Substitutions in a minibinder against a DUF4314 protein

The starting design is a 90-residue minibinder that rests its strands and loops against a DUF4314 domain-containing protein from Erysipelotrichaceae. All structures and effects on binding described here are computed, so they are plausible estimates rather than measurements.

Target sequence: MNLKQYCKPGKIRIRTKSGRVIIGTLWQYCYPEDNEDIGKESLLIDAPDGNCYDLCEDDIDEIENLDEDKVTA

Starting design: SLLRVRRRILSLIRDNPRVVIPWERERKKGSLKIPFRTKKGYRVGVRLARKRISIAIMRDKNILAEFFIYPNSSESEVDEAFRVLREVIN

A model of the two together, with the target as the first chain:
């Protein structure tokens, strides 16, 4: 899975392999070299509960950017 | 070793203590990840791994700069990364 393509401003929706859904703001992409314990990429997600979660590609079942066609003019 | 670089980074960002929580409880926190927003509105991500330090500076949807610092990185490579980092923080 190529997580770097989802590193965009705005909301992101992730369904985890455990069946949970998280909707939050993408903060940062982490390379496999940044995750020495697993050697895989991950995303830092700023969640509405105030916590920043580190989701590895192994945790993710489905992922999508929630960039609605919202023109903020 | 990367200890000197790590200490320099931590002294620059000491005012932004964010905690990163692994989604899976059984995953180790093997590397320190420091997400923070600067006064100028940049989103910065620092990964302090044992074999590499990664620094990404973002604004909106653009990656403005990425730096990778290894134990054998030259002093000029390290100095350039810090020059940019200080510019976006201050």
């Amino acid at each position: 899975m190529n997580l770097k393509q989802y590193c965009k401003p705005g909301k992101i929706r992730i369904r985890t392999k455990s069946g949970r859904v998280i909707i939050g703001t993408l903060w940062q992409y982490c390379y496999p070299e940044d995750n020495e314990d697993i050697g895989k990429e991950s995303l830092l997600i700023d969640a509405p509960d105030g916590n920043c979660y580190d989701l590895c590609e192994d945790d993710i079942d489905e992922i999508e950017n929630l960039d609605e066609d919202k023109v903020t003019a | 070793s990367l200890l000197r670089v790590r200490r320099r980074i931590l002294s620059l960002i000491r005012d932004n203590p964010r905690v990163v929580i692994p989604w899976e409880r059984e995953r180790k926190k093997g590397s320190l990840k420091i997400p923070f927003r600067t006064k100028k509105g940049y989103r910065v991500g620092v990964r302090l791994a044992r074999k590499r330090i990664s620094i990404a500076i973002m604004r909106d949807k653009n990656i403005l700069a990425e730096f990778f610092i290894y134990p054998n990185s030259s002093e000029s490579e390290v100095d350039e990364a810090f020059r940019v980092l200080r510019e976006v923080i201050n």

In one binder loop, Ile21 and Trp23 pair through their backbones with the target strand bearing Cys52 and Asp54. The binder's Pro35, Arg37 and Arg43 gather around target Trp27, while its Arg18, Lys33 and Arg52 form salt bridges with target Asp46, Asp54 and Asp34, respectively. Each variant is made from, and compared with, the best design so far, called the incumbent.

With K28L, computed binding goes down sharply. The binder's loop lysine only grazes target Asp37, and the variant cannot be placed reliably. Losing positive charge near an acidic surface may matter, but so faint a contact hardly explains the drop.

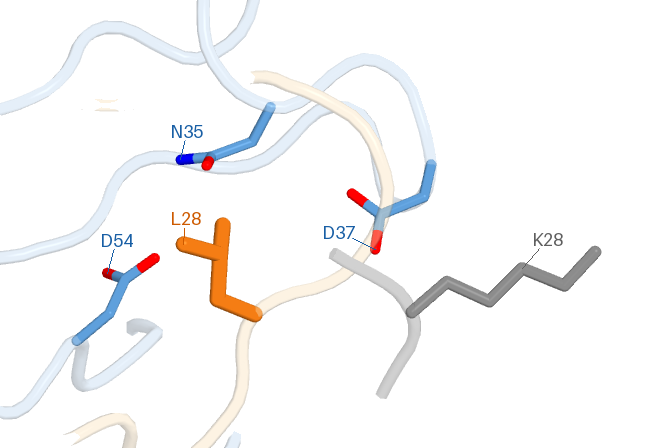
K28L is shown near target Asn35, Asp37 and Asp54, with the old side chain gray, the new one orange and target residues blue. Throughout, dashed lines are the polar contacts of just the one model drawn; the text follows the consensus of the predictions, so the two can differ.

G45A with R47N is expected to hurt. In the binder's second strand, Gly45 skirts target Gln28 and Arg47 leans on target Asp34. The variant has no dependable pose, and either crowding by the added methyl or loss of arginine's reach and charge could be responsible.

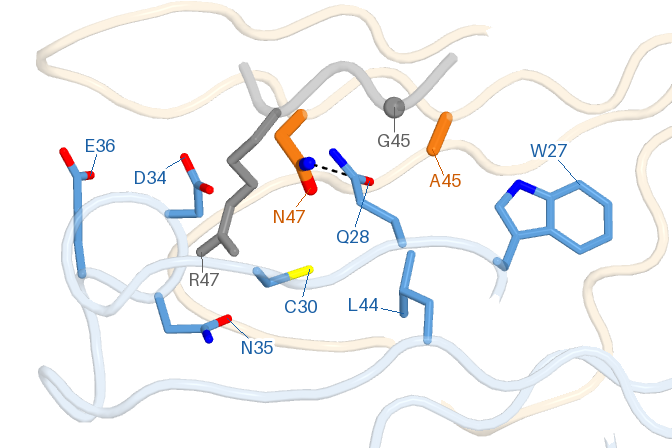
G45A and R47N are shown with target Trp27, Gln28 and Asp34.

R27S leaves predicted affinity about level and is not retained. The binder's loop arginine brushes target Ile38 and Cys56, whereas serine hydrogen bonds to target Asp54 in a shifted pose. Binder Trp23 gains packing on target Cys52, but binder Arg18 loses its salt bridge, among other exchanges that appear to cancel.

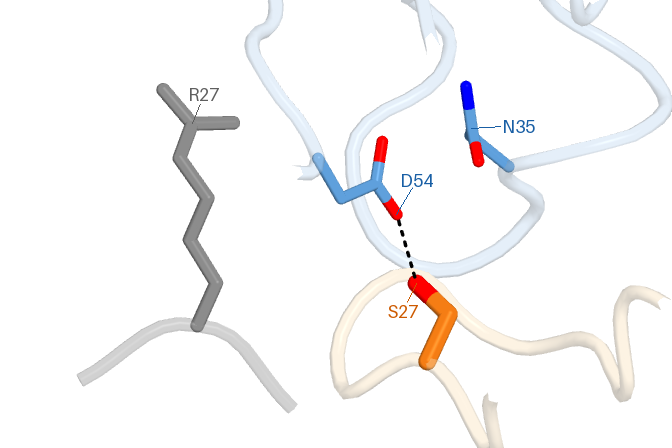
R27S is shown beside target Asn35 and Asp54.

Combining P35L and K51D brings a large predicted loss. Binder Pro35 lies against target Trp27, and the backbone of binder Lys51 bonds to target Glu36. The variant's placement is uncertain; leucine may fit the indole poorly, or aspartate may repel the acidic target loop.

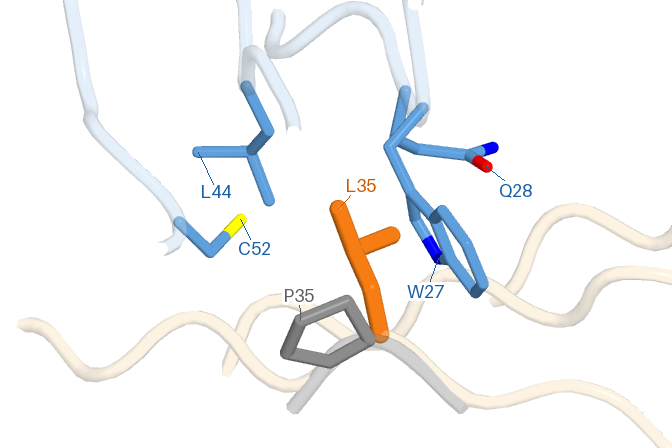
P35L is shown with target Trp27, Leu44 and Cys52.

The variant carrying W23F and R52N is expected to be a weaker binder. Binder Trp23 spans target Thr16, Arg20, Ile22, Tyr53 and Leu55, while binder Arg52 pairs with target Asp34. No convincing pose remains, and the effects of a smaller ring and a missing charge cannot be separated.

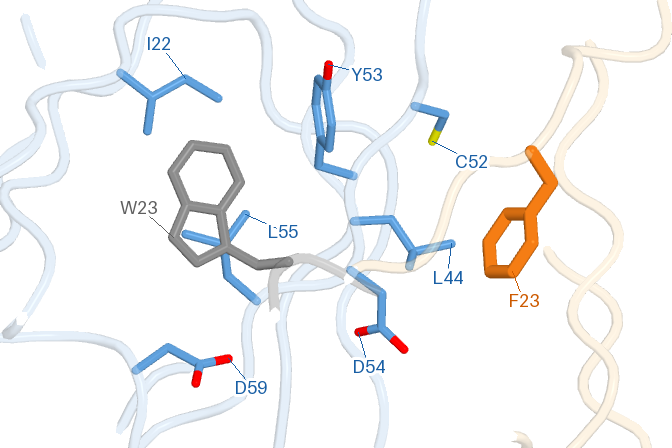
W23F is shown among target Ile22, Tyr53 and Leu55.

With K61Y, predicted affinity rises, and this variant becomes the incumbent. The binder's loop lysine touches target Pro9, whereas tyrosine also reaches target Lys8 and Thr25. A broad, rigid ring probably covers this patch better than a flexible chain does. Elsewhere, binder Val20 gains contact with target Leu44.

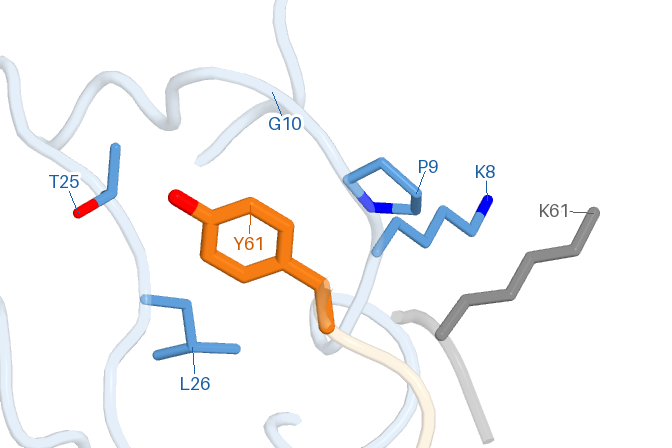
K61Y is shown with target Lys8, Pro9 and Thr25.

R50E together with E66R sends computed binding far down. Binder Arg50 lies against target Glu36 and bonds to it through the backbone, while binder Glu66 hydrogen bonds to target Tyr31. The variant finds no reliable position. Repulsion at position 50 and loss of the tyrosine bond are both plausible causes.

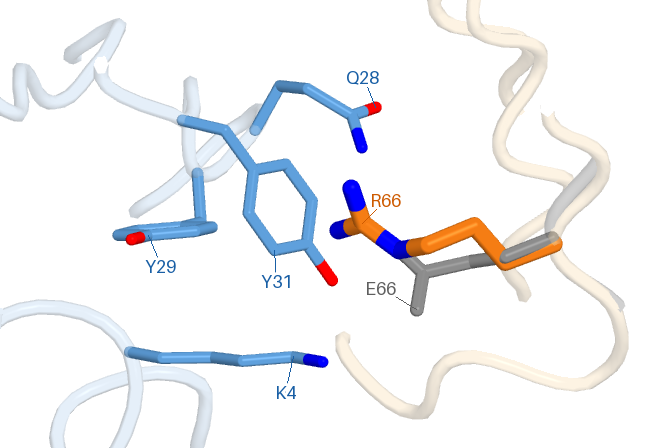
E66R is shown near target Lys4 and Tyr31.

S31H makes little difference to computed binding, so the incumbent stays. The binder's loop serine bonds to the backbone of target Asp34; histidine instead rests against target Asp37, and binder Lys33 gains a bond to target Ser42. The trade seems even.

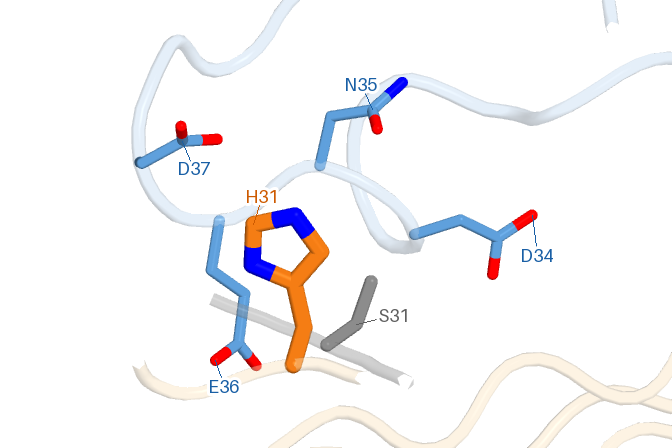
S31H is shown beside target Asp34 and Asp37.

Pairing R37D with R47Y yields a predicted gain, and both are carried forward. Binder Arg47 gives up its salt bridge to target Asp34 and its bond to the target Tyr29 backbone. Tyrosine still lies against target Cys30 and Asp34, reaches target Leu44 and hydrogen bonds to target Gln28. Binder Asp37 only brushes target Trp27, where arginine made fuller contact. Tyrosine's ring and hydroxyl may suit this partly nonpolar patch, but neither substitution is tested alone.

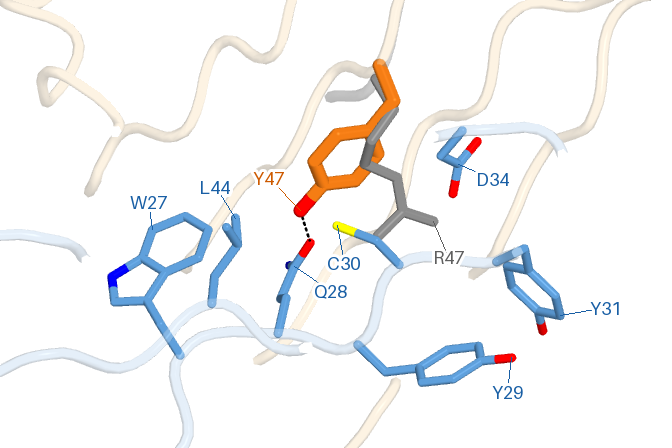
R47Y is shown with target Gln28, Cys30, Asp34 and Leu44.

When V19F accompanies W23V, predicted affinity falls. Binder Val19 grazes target Cys52, and phenylalanine finds no lasting partner. Valine at binder position 23 meets target Asn51 and Cys52, abandoning tryptophan's contacts with target Arg20, Ile22, Tyr53 and Leu55. Binder Arg18 also loses its salt bridge. Valine is probably too small, although V19F may contribute.

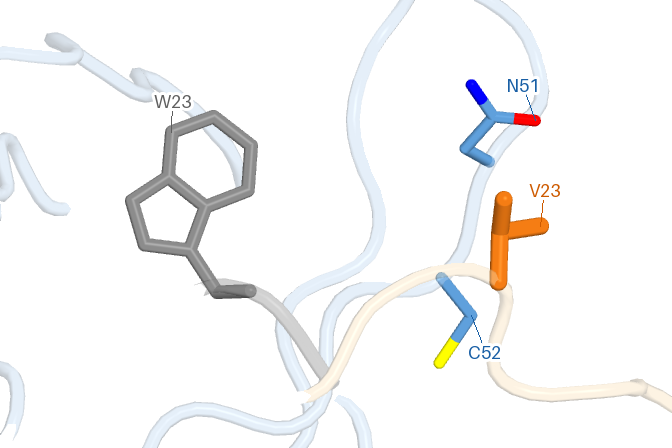
W23V is shown beside target Asn51 and Cys52.

E24L is expected to hurt greatly. In the incumbent, binder Glu24 hydrogen bonds to target Thr16 and Ser18 while lying against target Asp59. Leucine's side chain cannot form such bonds, which may explain why the variant lacks a settled pose.

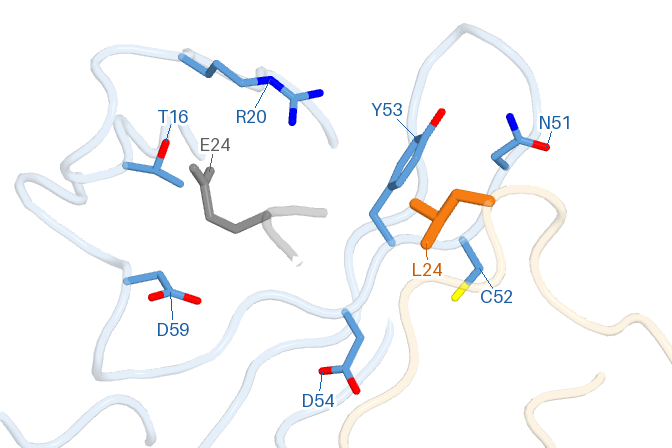
E24L is shown with target Thr16, Arg20 and Asp59.

R43M produces a large predicted loss. Binder Arg43, in the second strand, lies against target Trp27 and bonds to the backbone of target Leu26. Methionine offers a long nonpolar chain without the charged, hydrogen-bonding tip, and the variant cannot be positioned with confidence. Packing alone seems insufficient here.

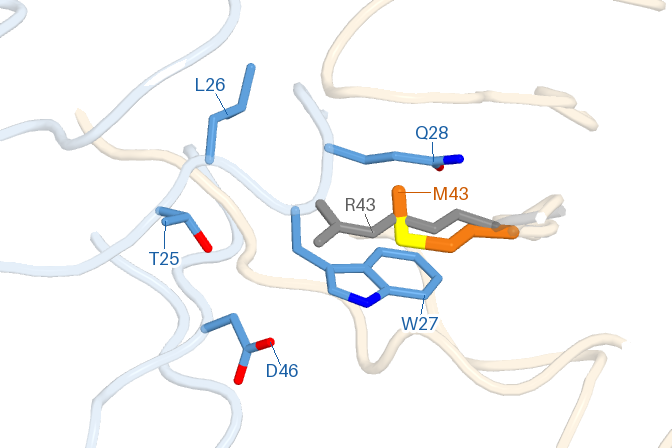
R43M is shown with target Leu26, Trp27 and Gln28.

With E24I, predicted affinity falls steeply. The branched hydrocarbon cannot replace binder Glu24's bonds to target Thr16 and Ser18, and no dependable pose emerges. As with leucine, the missing carboxylate is a likely cause.

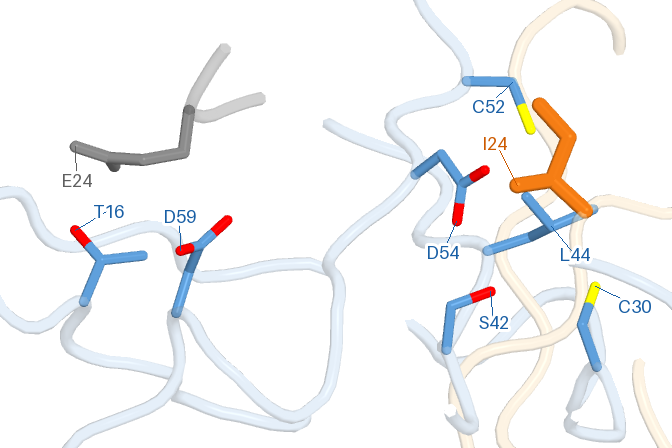
E24I is shown near target Thr16, Asp54 and Asp59.

E24W is expected to make a much weaker binder. Tryptophan holds no consistent target contact in place of glutamate's hydrogen bonds. Binder Trp23 also loses its backbone bond to target Arg20, and binder Arg25 its salt bridge to target Asp59, suggesting that the disturbance spreads along the loop.

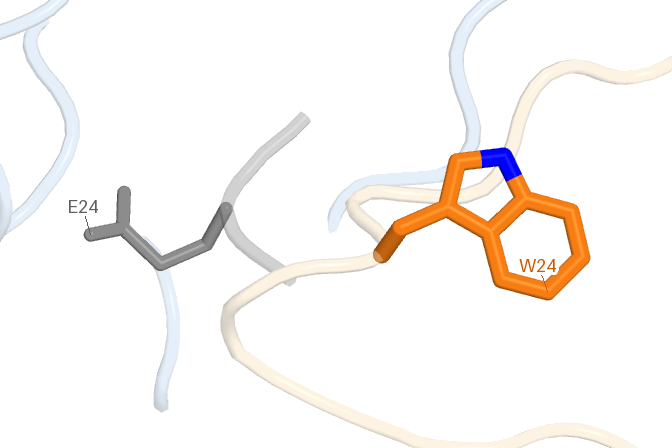
E24W is shown with no target residue near enough to draw.

For R50Y with E66M, computed binding goes down a long way. The backbone bond from binder Arg50 to target Glu36 could in principle survive, but methionine cannot reproduce binder Glu66's bond to target Tyr31. A positive charge also disappears, and without a reliable pose the cause remains open.

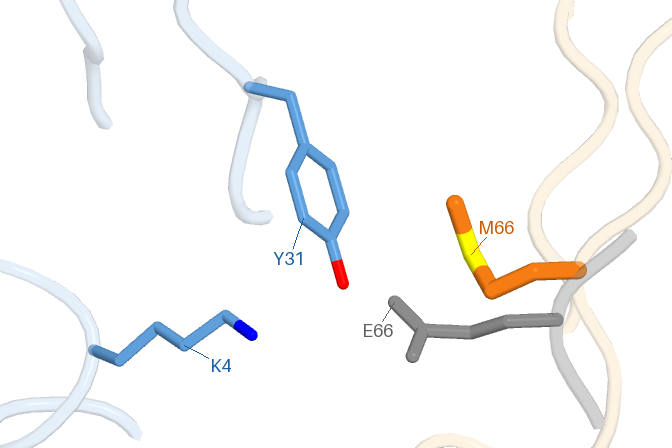
E66M is shown with target Lys4 and Tyr31.

V20F causes a steep predicted loss. Binder Val20 sits against target Asp54, immediately beside the backbone pairing between the chains. The variant has no well-defined placement, perhaps because a phenyl ring crowds this close approach.

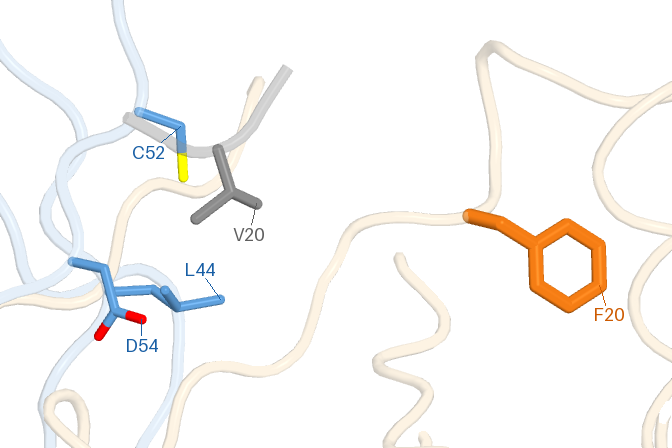
V20F is shown among target Leu44, Cys52 and Asp54.

K51S is expected to hurt. Binder Lys51 bonds through its backbone to target Glu36, whereas serine engages target Asp34, Asn35 and Glu36. However, binder Trp23 loses its bond to target Arg20 and its packing on target Ile22. The new local contacts may come at the expense of the fit elsewhere.

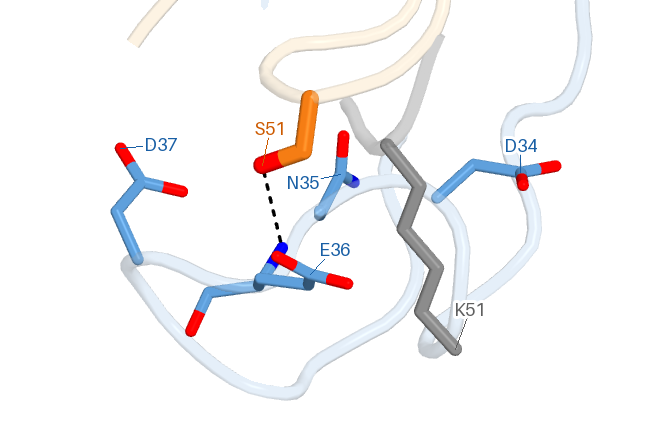
K51S is shown beside target Asp34, Asn35 and Glu36.

With E24Y, computed binding goes down heavily. No trustworthy pose is found. Tyrosine has a hydroxyl, but its bulky, neutral side chain presumably cannot recreate binder Glu24's bonds to target Thr16 and Ser18.

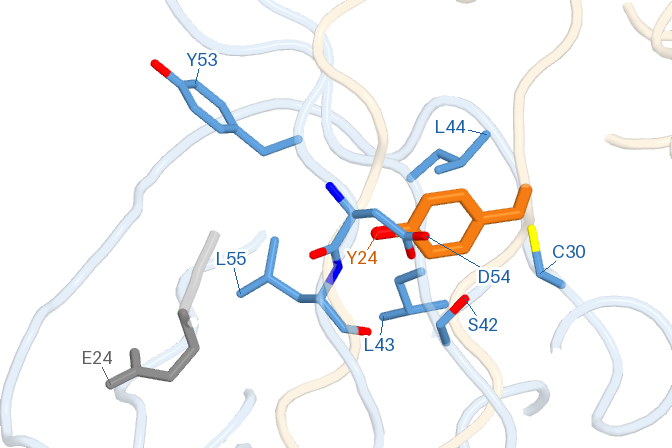
E24Y is shown near target Leu44, Tyr53 and Asp54.

F36I gives a large predicted gain and is retained. In the binder's first strand, phenylalanine and isoleucine alike make only glancing contact with target Trp27. Binder Val20 gains packing on target Leu44 and Cys52, and binder Pro35 moves from the former to the latter, while binder Arg18 and Arg25 lose contacts. The smaller side chain may let its neighbors settle better, but its own contacts do not explain the result.

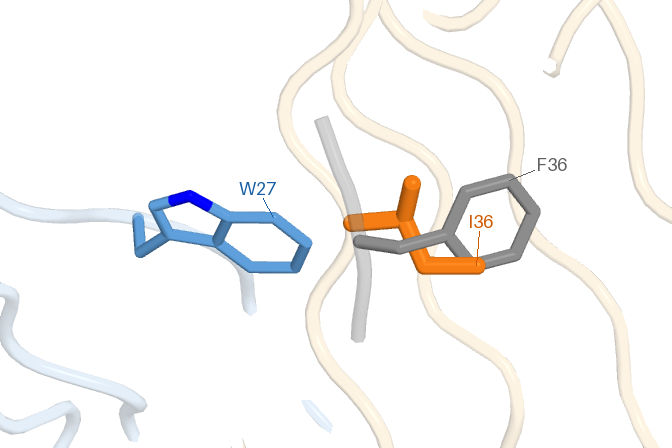
F36I is shown beside target Trp27.

This variant is the best overall, combining F36I, R37D, R47Y and K61Y. Its interface is confidently modelled, and it is expected to be a much stronger binder than the starting design.

Final design: SLLRVRRRILSLIRDNPRVVIPWERERKKGSLKIPIDTKKGYRVGVYLARKRISIAIMRDYNILAEFFIYPNSSESEVDEAFRVLREVIN

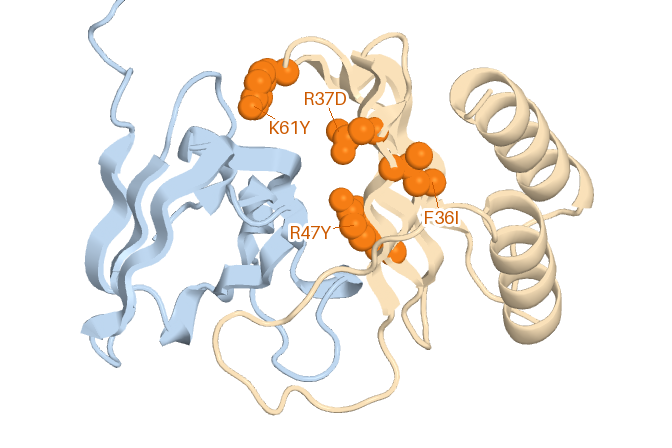
The final complex is shown with the target pale blue, the binder pale orange and the F36I, R37D, R47Y and K61Y side chains as orange spheres.

The predictions favor a binder loop whose Ile21 and Trp23 pair with the target backbone at Cys52 and Asp54. That loop does best with compact valine at 20, glutamate at 24 to bond with target Thr16 and Ser18, and probably a large aromatic at 23. Around target Trp27, they favor the binder's Arg43, which both packs and hydrogen bonds, with Pro35 and the indirectly acting Ile36 nearby. Tyrosine suits binder position 61, against target Pro9, and apparently 47, although that evidence is shared with R37D.

The favored design also keeps binder Arg18, Lys33 and Arg52 opposite target aspartates, and binder Glu66 against target Tyr31, though none is tested alone. The predictions argue against a bulky ring at binder position 20, aliphatic or aromatic residues at 24, nonpolar replacements for Lys28 or Arg43, serine at 51 and, more tentatively, acidic residues at 50 and 51 facing target Glu36.